User: What is the target, and where is its site?

Reply: It is a NIPSNAP family protein from Actinomycetes. The site is a mostly helical surface, with some residues from loops and strands. All structures and binding outcomes here are computed predictions, not laboratory measurements.

User: Here is the target: MITCVVEYVIDPAKIEAFERFGRRWMELVDRHGGTHHGYFLPSEGASDKALALFSFPSLAAYEEYRTLFGKDPEFIEADRIRDESGCVLRYERTFMRPLLPDAP

The starting antibody Fv is: VH: QVQLQQSGAELARPGASVKLSCKASGYTSTSARESWVKQRTGQGLEWIGENFLSFGKTYHNEKFRGKATLTADKSSSTAYVQLSSLTSEDSAVYFCARWEVPPYKHYWGQGTLVTVSA VL: DVLMTQTPLSLPVSLGDQASISCRSSQSLEHPFGDNGLEWYLQKPGQSPKLLIYKASNRYSGVPDRFSGSGSGTDFTLKISRVEAEDLGVYYCFQNFAAPSTFGGGTKLEIK

Computed backbone of the complex, before any changes:
């Protein structure tokens, strides 16, 4: 299991567009072999920082999933939310080994 | 080891339809995509489309819209391409290919010759 | 569509020569994490194509180390350090980055 941590710098004036972007991507990840752990938005502190976390069974599985981004109309449309609004100024991806709590 | 077995050669008349099959045998991964490739005699390779079996999604080259329809039967590990409204331009060898992860494995079928003649 | 341009179209060689094949794409094939959605295939006469290189530079299992891929973005190269008779055939580059996926026009490696 591998977890991708995405660190966003966003435009705070466009938070509603960023929320729509995040909702779409959570659905896409969950339907395409991943598990999305959520988007984490500014509350207190910095107004322009956000995180997203999602996992795949392996880095190879993530890389296969990544091939859809330029092909699938849903992924292209999801990226259009970001591109047309300008809500994401930059981002970084880090792949980490998850240490998660046990299921209840 | 996975092997891809394609259906036998087809001889068809203009205007007919044919359905080609590609069966994966052996130990297969659930994370796989299957592709179809056309090659006319003495010419290059042309991507028709692909099917992501785990997601039930199919992507077509727009050039083949209305000509080629990709389907799959996950339970039998068999991919299909249906070619409709055949013309002489559809005479070609049709290959299937399969990409699996993890680990990365890539396989080709032996090809199926389709000949369209009056 | 992403246009894939291969050069040369024909590459006559002597056995033991080094061969170099170029592939240029009409747009970048580089993912944000640095991987490139570019593959190299060899098709020998009367046979199905076979994968040589994936992600621009990774040799597929069983491919001899005389084959190497390099490049990123829009410019890619396949090199064969010492050509053997079994290497003769048509080489294709292929992008699996954007739909539709596209092949280059092919490069025929042949004995001069």
């Amino acid at each position: 299991m591998i977890t991708c941590v995405v660190e966003y710098v966003i435009d705070p004036a466009k938070i509603e567009a960023f929320e729509r972007f995040g909702r779409r991507w959570m659905e896409l990840v969950d339907r395409h072999g991943g598990t999305h752990h959520g988007y984490f938005l500014p509350s207190e502190g910095a107004s322009d920082k956000a995180l997203a976390l999602f996992s795949f069974p392996s880095l190879a599985a993530y890389e296969e999933y990544r091939t859809l981004f330029g092909k699938d109309p849903e992924f292209i449309e999801a990226d259009r939310i970001r591109d047309e609004s300008g809500c994401v100024l930059r981002y970084e991806r880090t792949f980490m080994r998850p240490l998660l709590p046990d299921a209840p | 080891q996975v092997q891809l077995q394609q259906s036998g050669a087809e001889l068809a008349r203009p205007g007919a339809s044919v359905k080609l099959s590609c069966k994966a045998s052996g130990y297969t991964s659930t994370s796989a995509r299957e592709s179809w490739v056309k090659q006319r005699t003495g010419q290059g390779l042309e991507w028709i489309g692909e099917n992501f079996l785990s997601f039930g999604k199919t992507y077509h080259n727009e050039k083949f819209r209305g000509k080629a329809t990709l389907t799959a039967d996950k339970s039998s590990s068999t991919a299909y391409v249906q070619l409709s409204s055949l013309t002489s331009e559809d005479s070609a060898v049709y290959f299937c290919a399969r990409w699996e992860v993890p680990p990365y494995k890539h396989y080709w079928g032996q090809g199926t010759l389709v000949t369209v003649s009056a | 569509d992403v246009l894939m341009t291969q050069t040369p179209l024909s590459l006559p060689v002597s056995l033991g020569d080094q061969a170099s094949i170029s592939c240029r794409s009409s747009q970048s094939l580089e993912h944000p994490f640095g991987d490139n959605g570019l593959e190299w295939y060899l098709q020998k006469p009367g046979q199905s194509p076979k994968l040589l290189i994936y992600k621009a530079s990774n040799r597929y299992s069983g491919v001899p180390d005389r084959f190497s891929g390099s490049g990123s973005g829009t410019d890619f190269t396949l090199k064969i350090s010492r050509v053997e008779a079994e290497d003769l055939g048509v080489y294709y580059c292929f992008q699996n980055f954007a739909a539709p996926s596209t092949f280059g026009g092919g490069t025929k490696l042949e004995i001069k």

Numbering is sequential along each chain. What does VH F52K + VH P102V do in the first round?

Reply: Predicted affinity falls, so the start stays. The edits lie in CDR-H2 and CDR-H3, but neither design is placed reliably on the target, so contacts cannot explain the result.

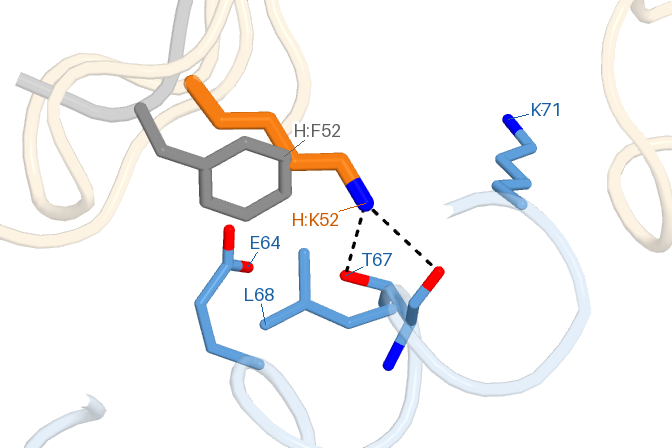
VH F52K is shown with the old side chain gray, the new one orange, and target E64, T67, L68 and K71 blue. Each close-up shows one of several predicted models, with close polar atoms joined by dashes; the description keeps to bonds found in a majority of the models.

User: What about VH F55K?

Reply: It is expected to reduce affinity and is dropped. A CDR-H2 aromatic ring gives way to a flexible, positive side chain, and the binding arrangement remains uncertain.

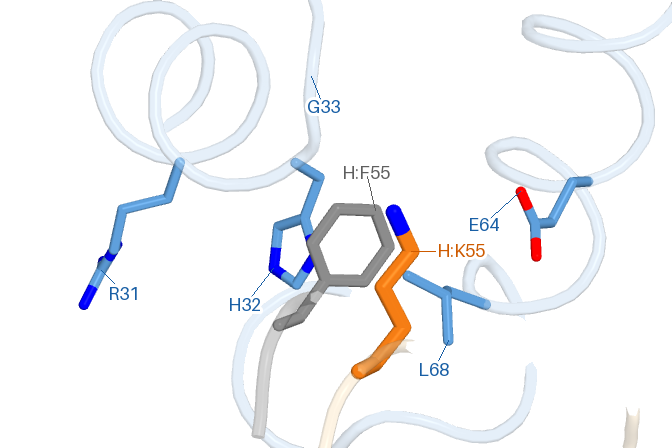
VH F55K is shown with target H32, E64 and L68.

User: And VH R33K + VL D35F?

Reply: Predicted affinity falls relative to the start. CDR-H1 keeps its positive charge while CDR-L1 trades an acid for a ring, but there is no dependable complex to interpret.

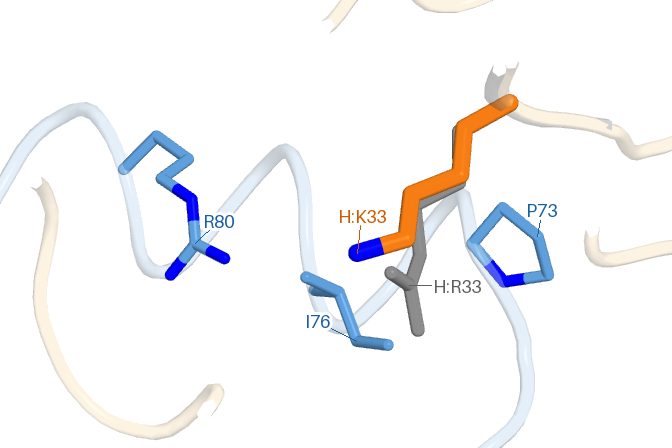
VH R33K is shown with target P73, I76 and R80, with the old binder overlaid on the new pose.

User: How does VH F55H + VL K55R fare?

Reply: This pair is expected to reduce affinity, so the start stands. It puts a more polar ring in CDR-H2 and a larger positive group in CDR-L2. Where either would meet the target is unclear.

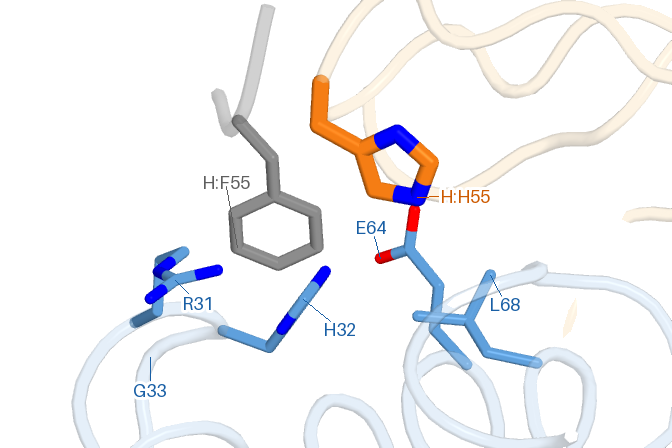
VH F55H is shown with target H32, E64 and L68.

User: What happens with VL P32R + VL F33D?

Reply: Predicted affinity rises, making this the best design so far. The binder previously had no reliable placement and now has one. In CDR-L1, VL R32 rests against target F69 and R93 and forms a salt bridge with target D79, while VL D33 pairs with target R66.

Matching both kinds of charge probably helps, even though VL R32 also sits near the positive target R82 and R93. Neither edit can be credited alone, and both carry forward.

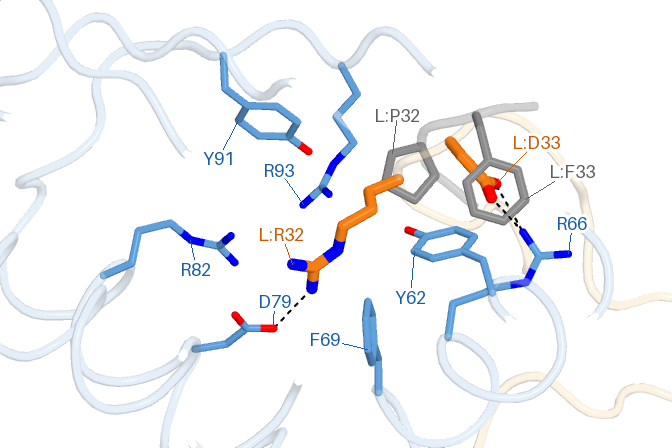
VL P32R + VL F33D is shown with target R66, F69, D79, R82 and R93.

User: On that design, what does VL D35I + VL A99H do?

Reply: Predicted affinity falls sharply, and the pair is discarded. Beforehand, VL D35 makes a salt bridge with target R66, despite lying near the acidic target E63, and VL A99 in CDR-L3 touches target K71. Afterward, the complex is too uncertain to read. Either the lost charge or the added bulk could be responsible.

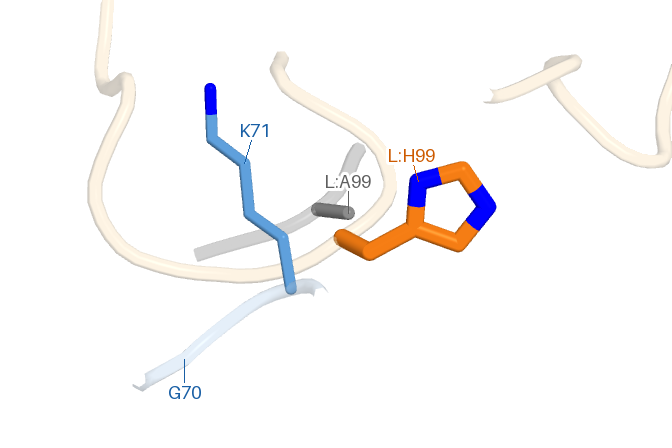
VL A99H is shown with target G70 and K71.

User: And VL H31D?

Reply: Predicted affinity is about unchanged, so histidine stays. This CDR-L1 position goes from packing against target R66 to forming a salt bridge with it, and several VH contacts shift. One useful interaction may simply replace another.

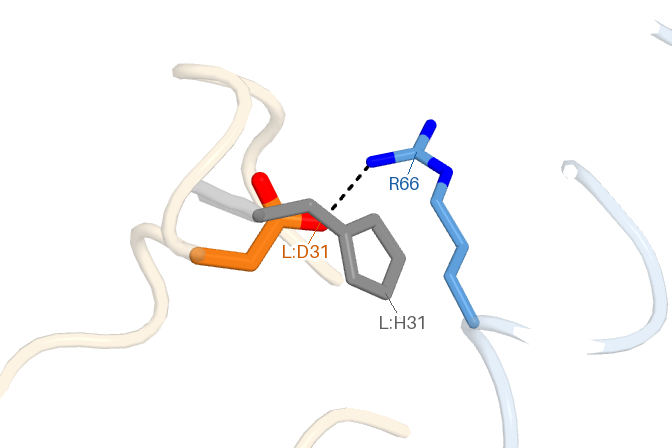
VL H31D is shown with target R66.

User: What about VL D35N?

Reply: It is expected to reduce affinity greatly and is not kept. Asparagine has nearly the shape of aspartate but cannot make the salt bridge to target R66, and the binder again loses its reliable placement. This single edit suggests that the negative charge matters, which also fits the round with isoleucine here.

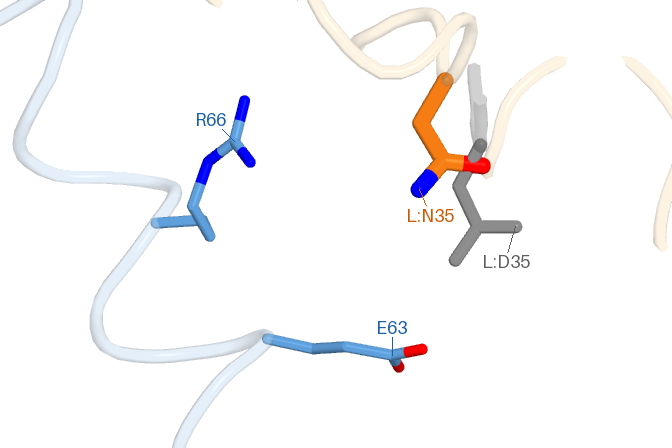
VL D35N is shown with target E63 and R66.

User: How does VH F55L + VL F97L fare?

Reply: The pair is expected to enhance affinity, and both edits join the best design so far. VH L55 keeps the ring's contacts with target H32, E64 and L68 but loses target Y65. VL position 97, in CDR-L3, only grazes target G70 and K71 with either side chain.

Elsewhere, VH V101 and Y104 gain packing against target E63, and VH P102 against target A60. VH K57 loses contact with target D72 and a salt bridge to target E74, but escapes the like charge of target R31. Smaller side chains may let the loops settle better, though the two edits' effects cannot be separated.

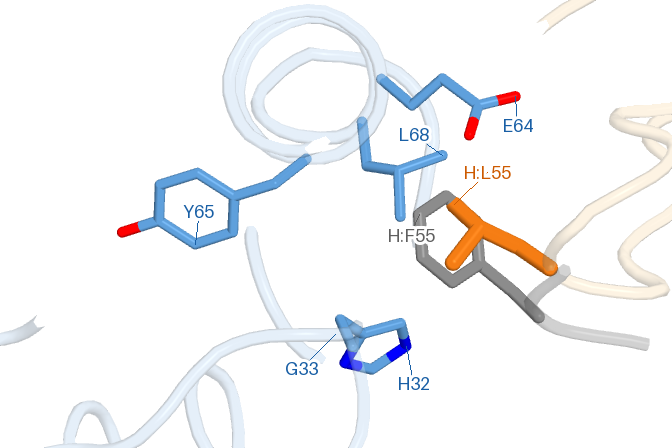
VH F55L is shown with target H32, E64, Y65 and L68.

User: What does VL D33E do?

Reply: Predicted affinity rises, and the edit carries forward. By now VL D33 hydrogen-bonds to target Y62 and has packing and salt bridges with target R66 and R93. Glutamate keeps all of these and also packs against target Y62, while neighbouring VL R32 gains packing with target R82. The extra methylene probably gives a closer fit with the same charge.

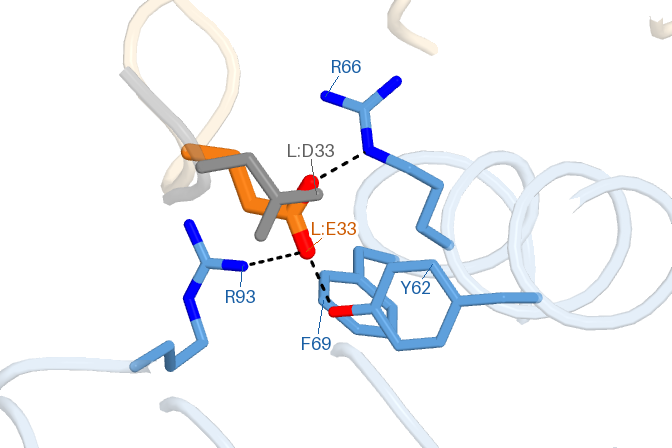
VL D33E is shown with target Y62, R66 and R93.

User: And VL L97Q + VL S101H?

Reply: Predicted affinity falls steeply, so neither is kept. Both CDR-L3 positions start with only glancing contact. VL Q97 remains peripheral, and VL H101 gains a hydrogen bond to target K71.

However, VH P102 loses target L59, and VL R32 exchanges packing with target R82 for F69 and loses a salt bridge to target D83. These indirect losses may outweigh the new bond.

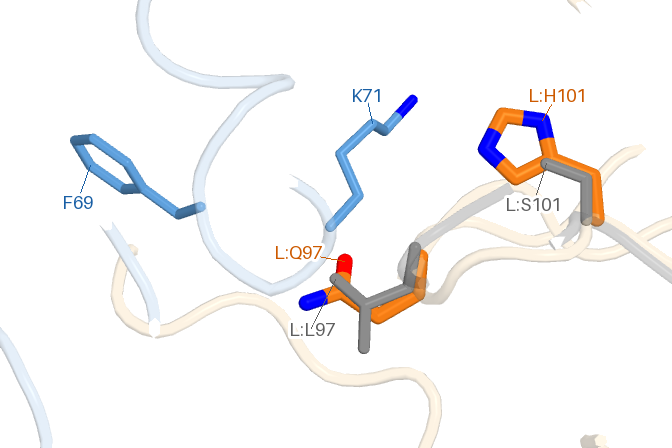
VL L97Q + VL S101H is shown with target F69 and K71.

User: What about VH P102L + VL A99P?

Reply: Together they are expected to reduce affinity greatly, and they are dropped. Each keeps its partners: target L59 and A60 for VH L102, and target K71 for VL P99.

Although some contacts appear elsewhere, VH Y104 loses packing with target E63, and VL H31 loses its hydrogen bonds to target R66. Removing one proline and adding another may reshape the loops that position these residues.

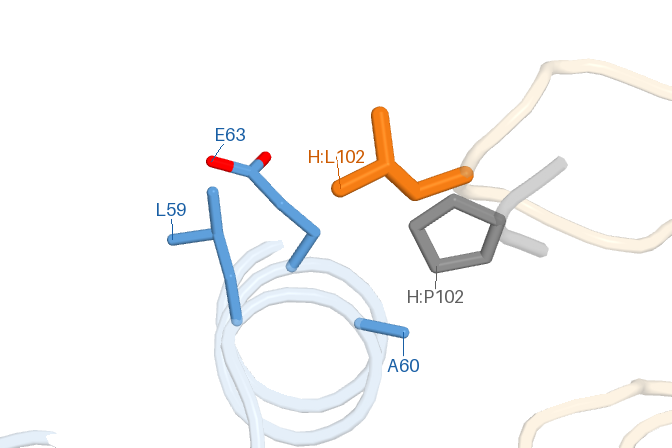
VH P102L is shown with target L59, A60 and E63.

User: How does VH V101F + VL N96D fare?

Reply: Predicted affinity holds roughly level, and the best design so far stays. In CDR-H3, VH V101 touches target E63, whereas phenylalanine also reaches target A60 and E64. In CDR-L3, VL D96 replaces asparagine's hydrogen bonds to target K71 with a salt bridge. VH P102 meanwhile loses target L59, so gains and losses may cancel.

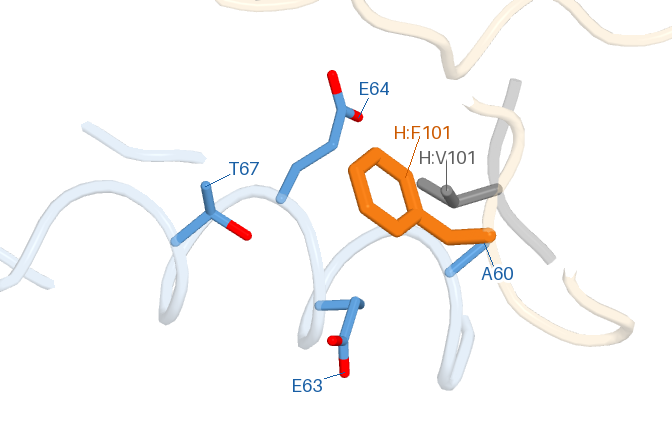
VH V101F is shown with target A60, E63 and E64.

User: What happens with VH S54D + VH Y59A?

Reply: There is a large fall in predicted affinity, and these CDR-H2 edits are discarded. VH Y59 lies against target L68, K71 and D72 and hydrogen-bonds to that aspartate, while alanine reaches only the lysine. VH S54 scarcely meets target E64; aspartate adds a backbone hydrogen bond but brings two negative charges together.

VL R32 also loses its salt bridge to target D83. Lost packing and charge repulsion are both plausible causes.

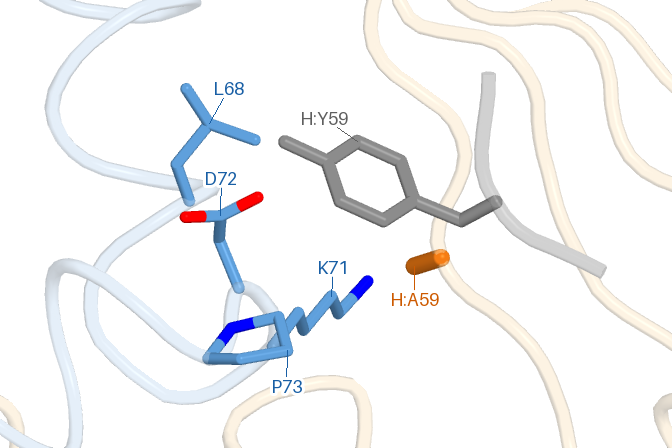
VH Y59A is shown with target L68, K71 and D72.

User: And VH F52W + VL A98T?

Reply: Predicted affinity falls a long way, so neither carries forward. VH F52 sits against target T67 and L68, while the larger tryptophan meets target E64 and L68. Nearby VH L55 loses both of those residues, and VH S31 loses target E64.

That suggests crowding, which new contacts such as a salt bridge from VH R33 to target E64 do not offset. VL position 98, in CDR-L3, hardly touches the target before or after, but it may still contribute.

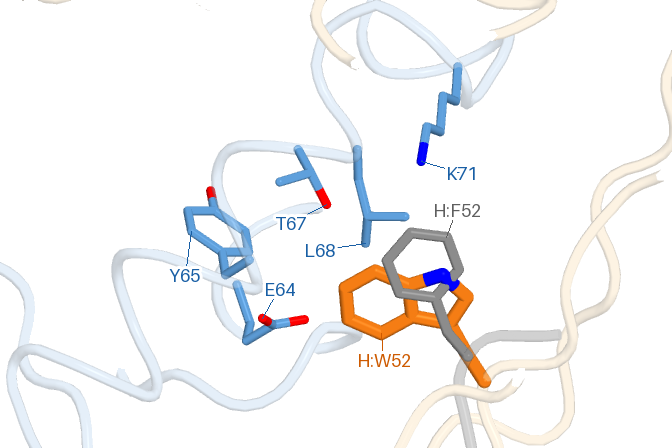
VH F52W is shown with target E64, T67 and L68.

User: What does VH Y59I do?

Reply: It leaves predicted affinity about the same, so tyrosine stays. Isoleucine loses the hydrogen bond to target D72 but still packs against target L68, K71 and D72, with some shifts in nearby contacts. Bulk therefore seems to matter more here than the hydroxyl, which is consistent with the alanine round.

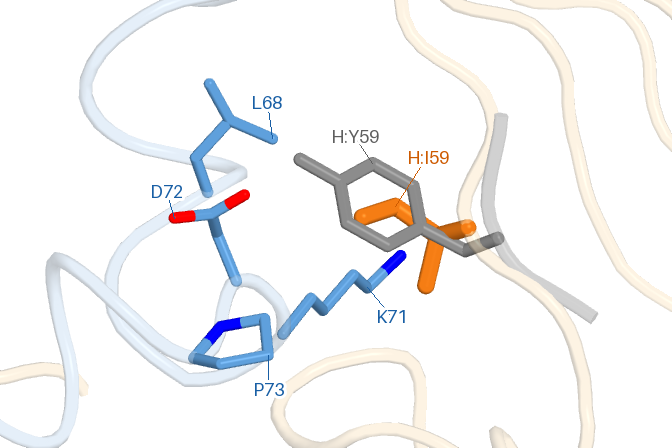
VH Y59I is shown with target L68, K71 and D72.

User: Which design is best overall?

Reply: It is VH F55L + VL P32R + VL F33E + VL F97L. Its predicted affinity is far above that of the start, with moderate confidence in the modelled interface.

Its sequence is: VH: QVQLQQSGAELARPGASVKLSCKASGYTSTSARESWVKQRTGQGLEWIGENFLSLGKTYHNEKFRGKATLTADKSSSTAYVQLSSLTSEDSAVYFCARWEVPPYKHYWGQGTLVTVSA VL: DVLMTQTPLSLPVSLGDQASISCRSSQSLEHREGDNGLEWYLQKPGQSPKLLIYKASNRYSGVPDRFSGSGSGTDFTLKISRVEAEDLGVYYCFQNLAAPSTFGGGTKLEIK

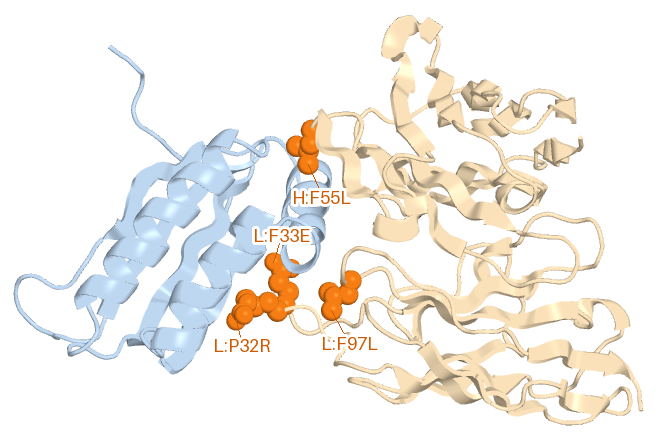
The whole final complex is shown with the target pale blue, the binder pale orange, and side chains that differ from the start as orange spheres.

User: What does this target want from a binder?

Reply: The predictions favor matched charges in CDR-L1. VL D35 pairs with target R66, VL E33 reaches target R66 and R93 and is preferred to aspartate, and VL R32 meets target D79 and D83. At VL 31, histidine and aspartate serve about equally. Target K71 takes polar partners in VH E50 and VL N96, and target E63 takes VH Y104 and VL K55.

They also favor well-fitted hydrophobic side chains around target L68: phenylalanine at VH 52, leucine at VH 55, and tyrosine or isoleucine at VH 59. VH P102 covers target L59 and A60.

The clearest thing to avoid is neutralizing VL D35. The paired edits argue, less directly, against enlarging VH F52, cutting VH Y59 down to alanine, placing an acid at VH 54 beside target E64, adding or removing CDR3 prolines, and assuming that peripheral CDR-L3 positions are free to change.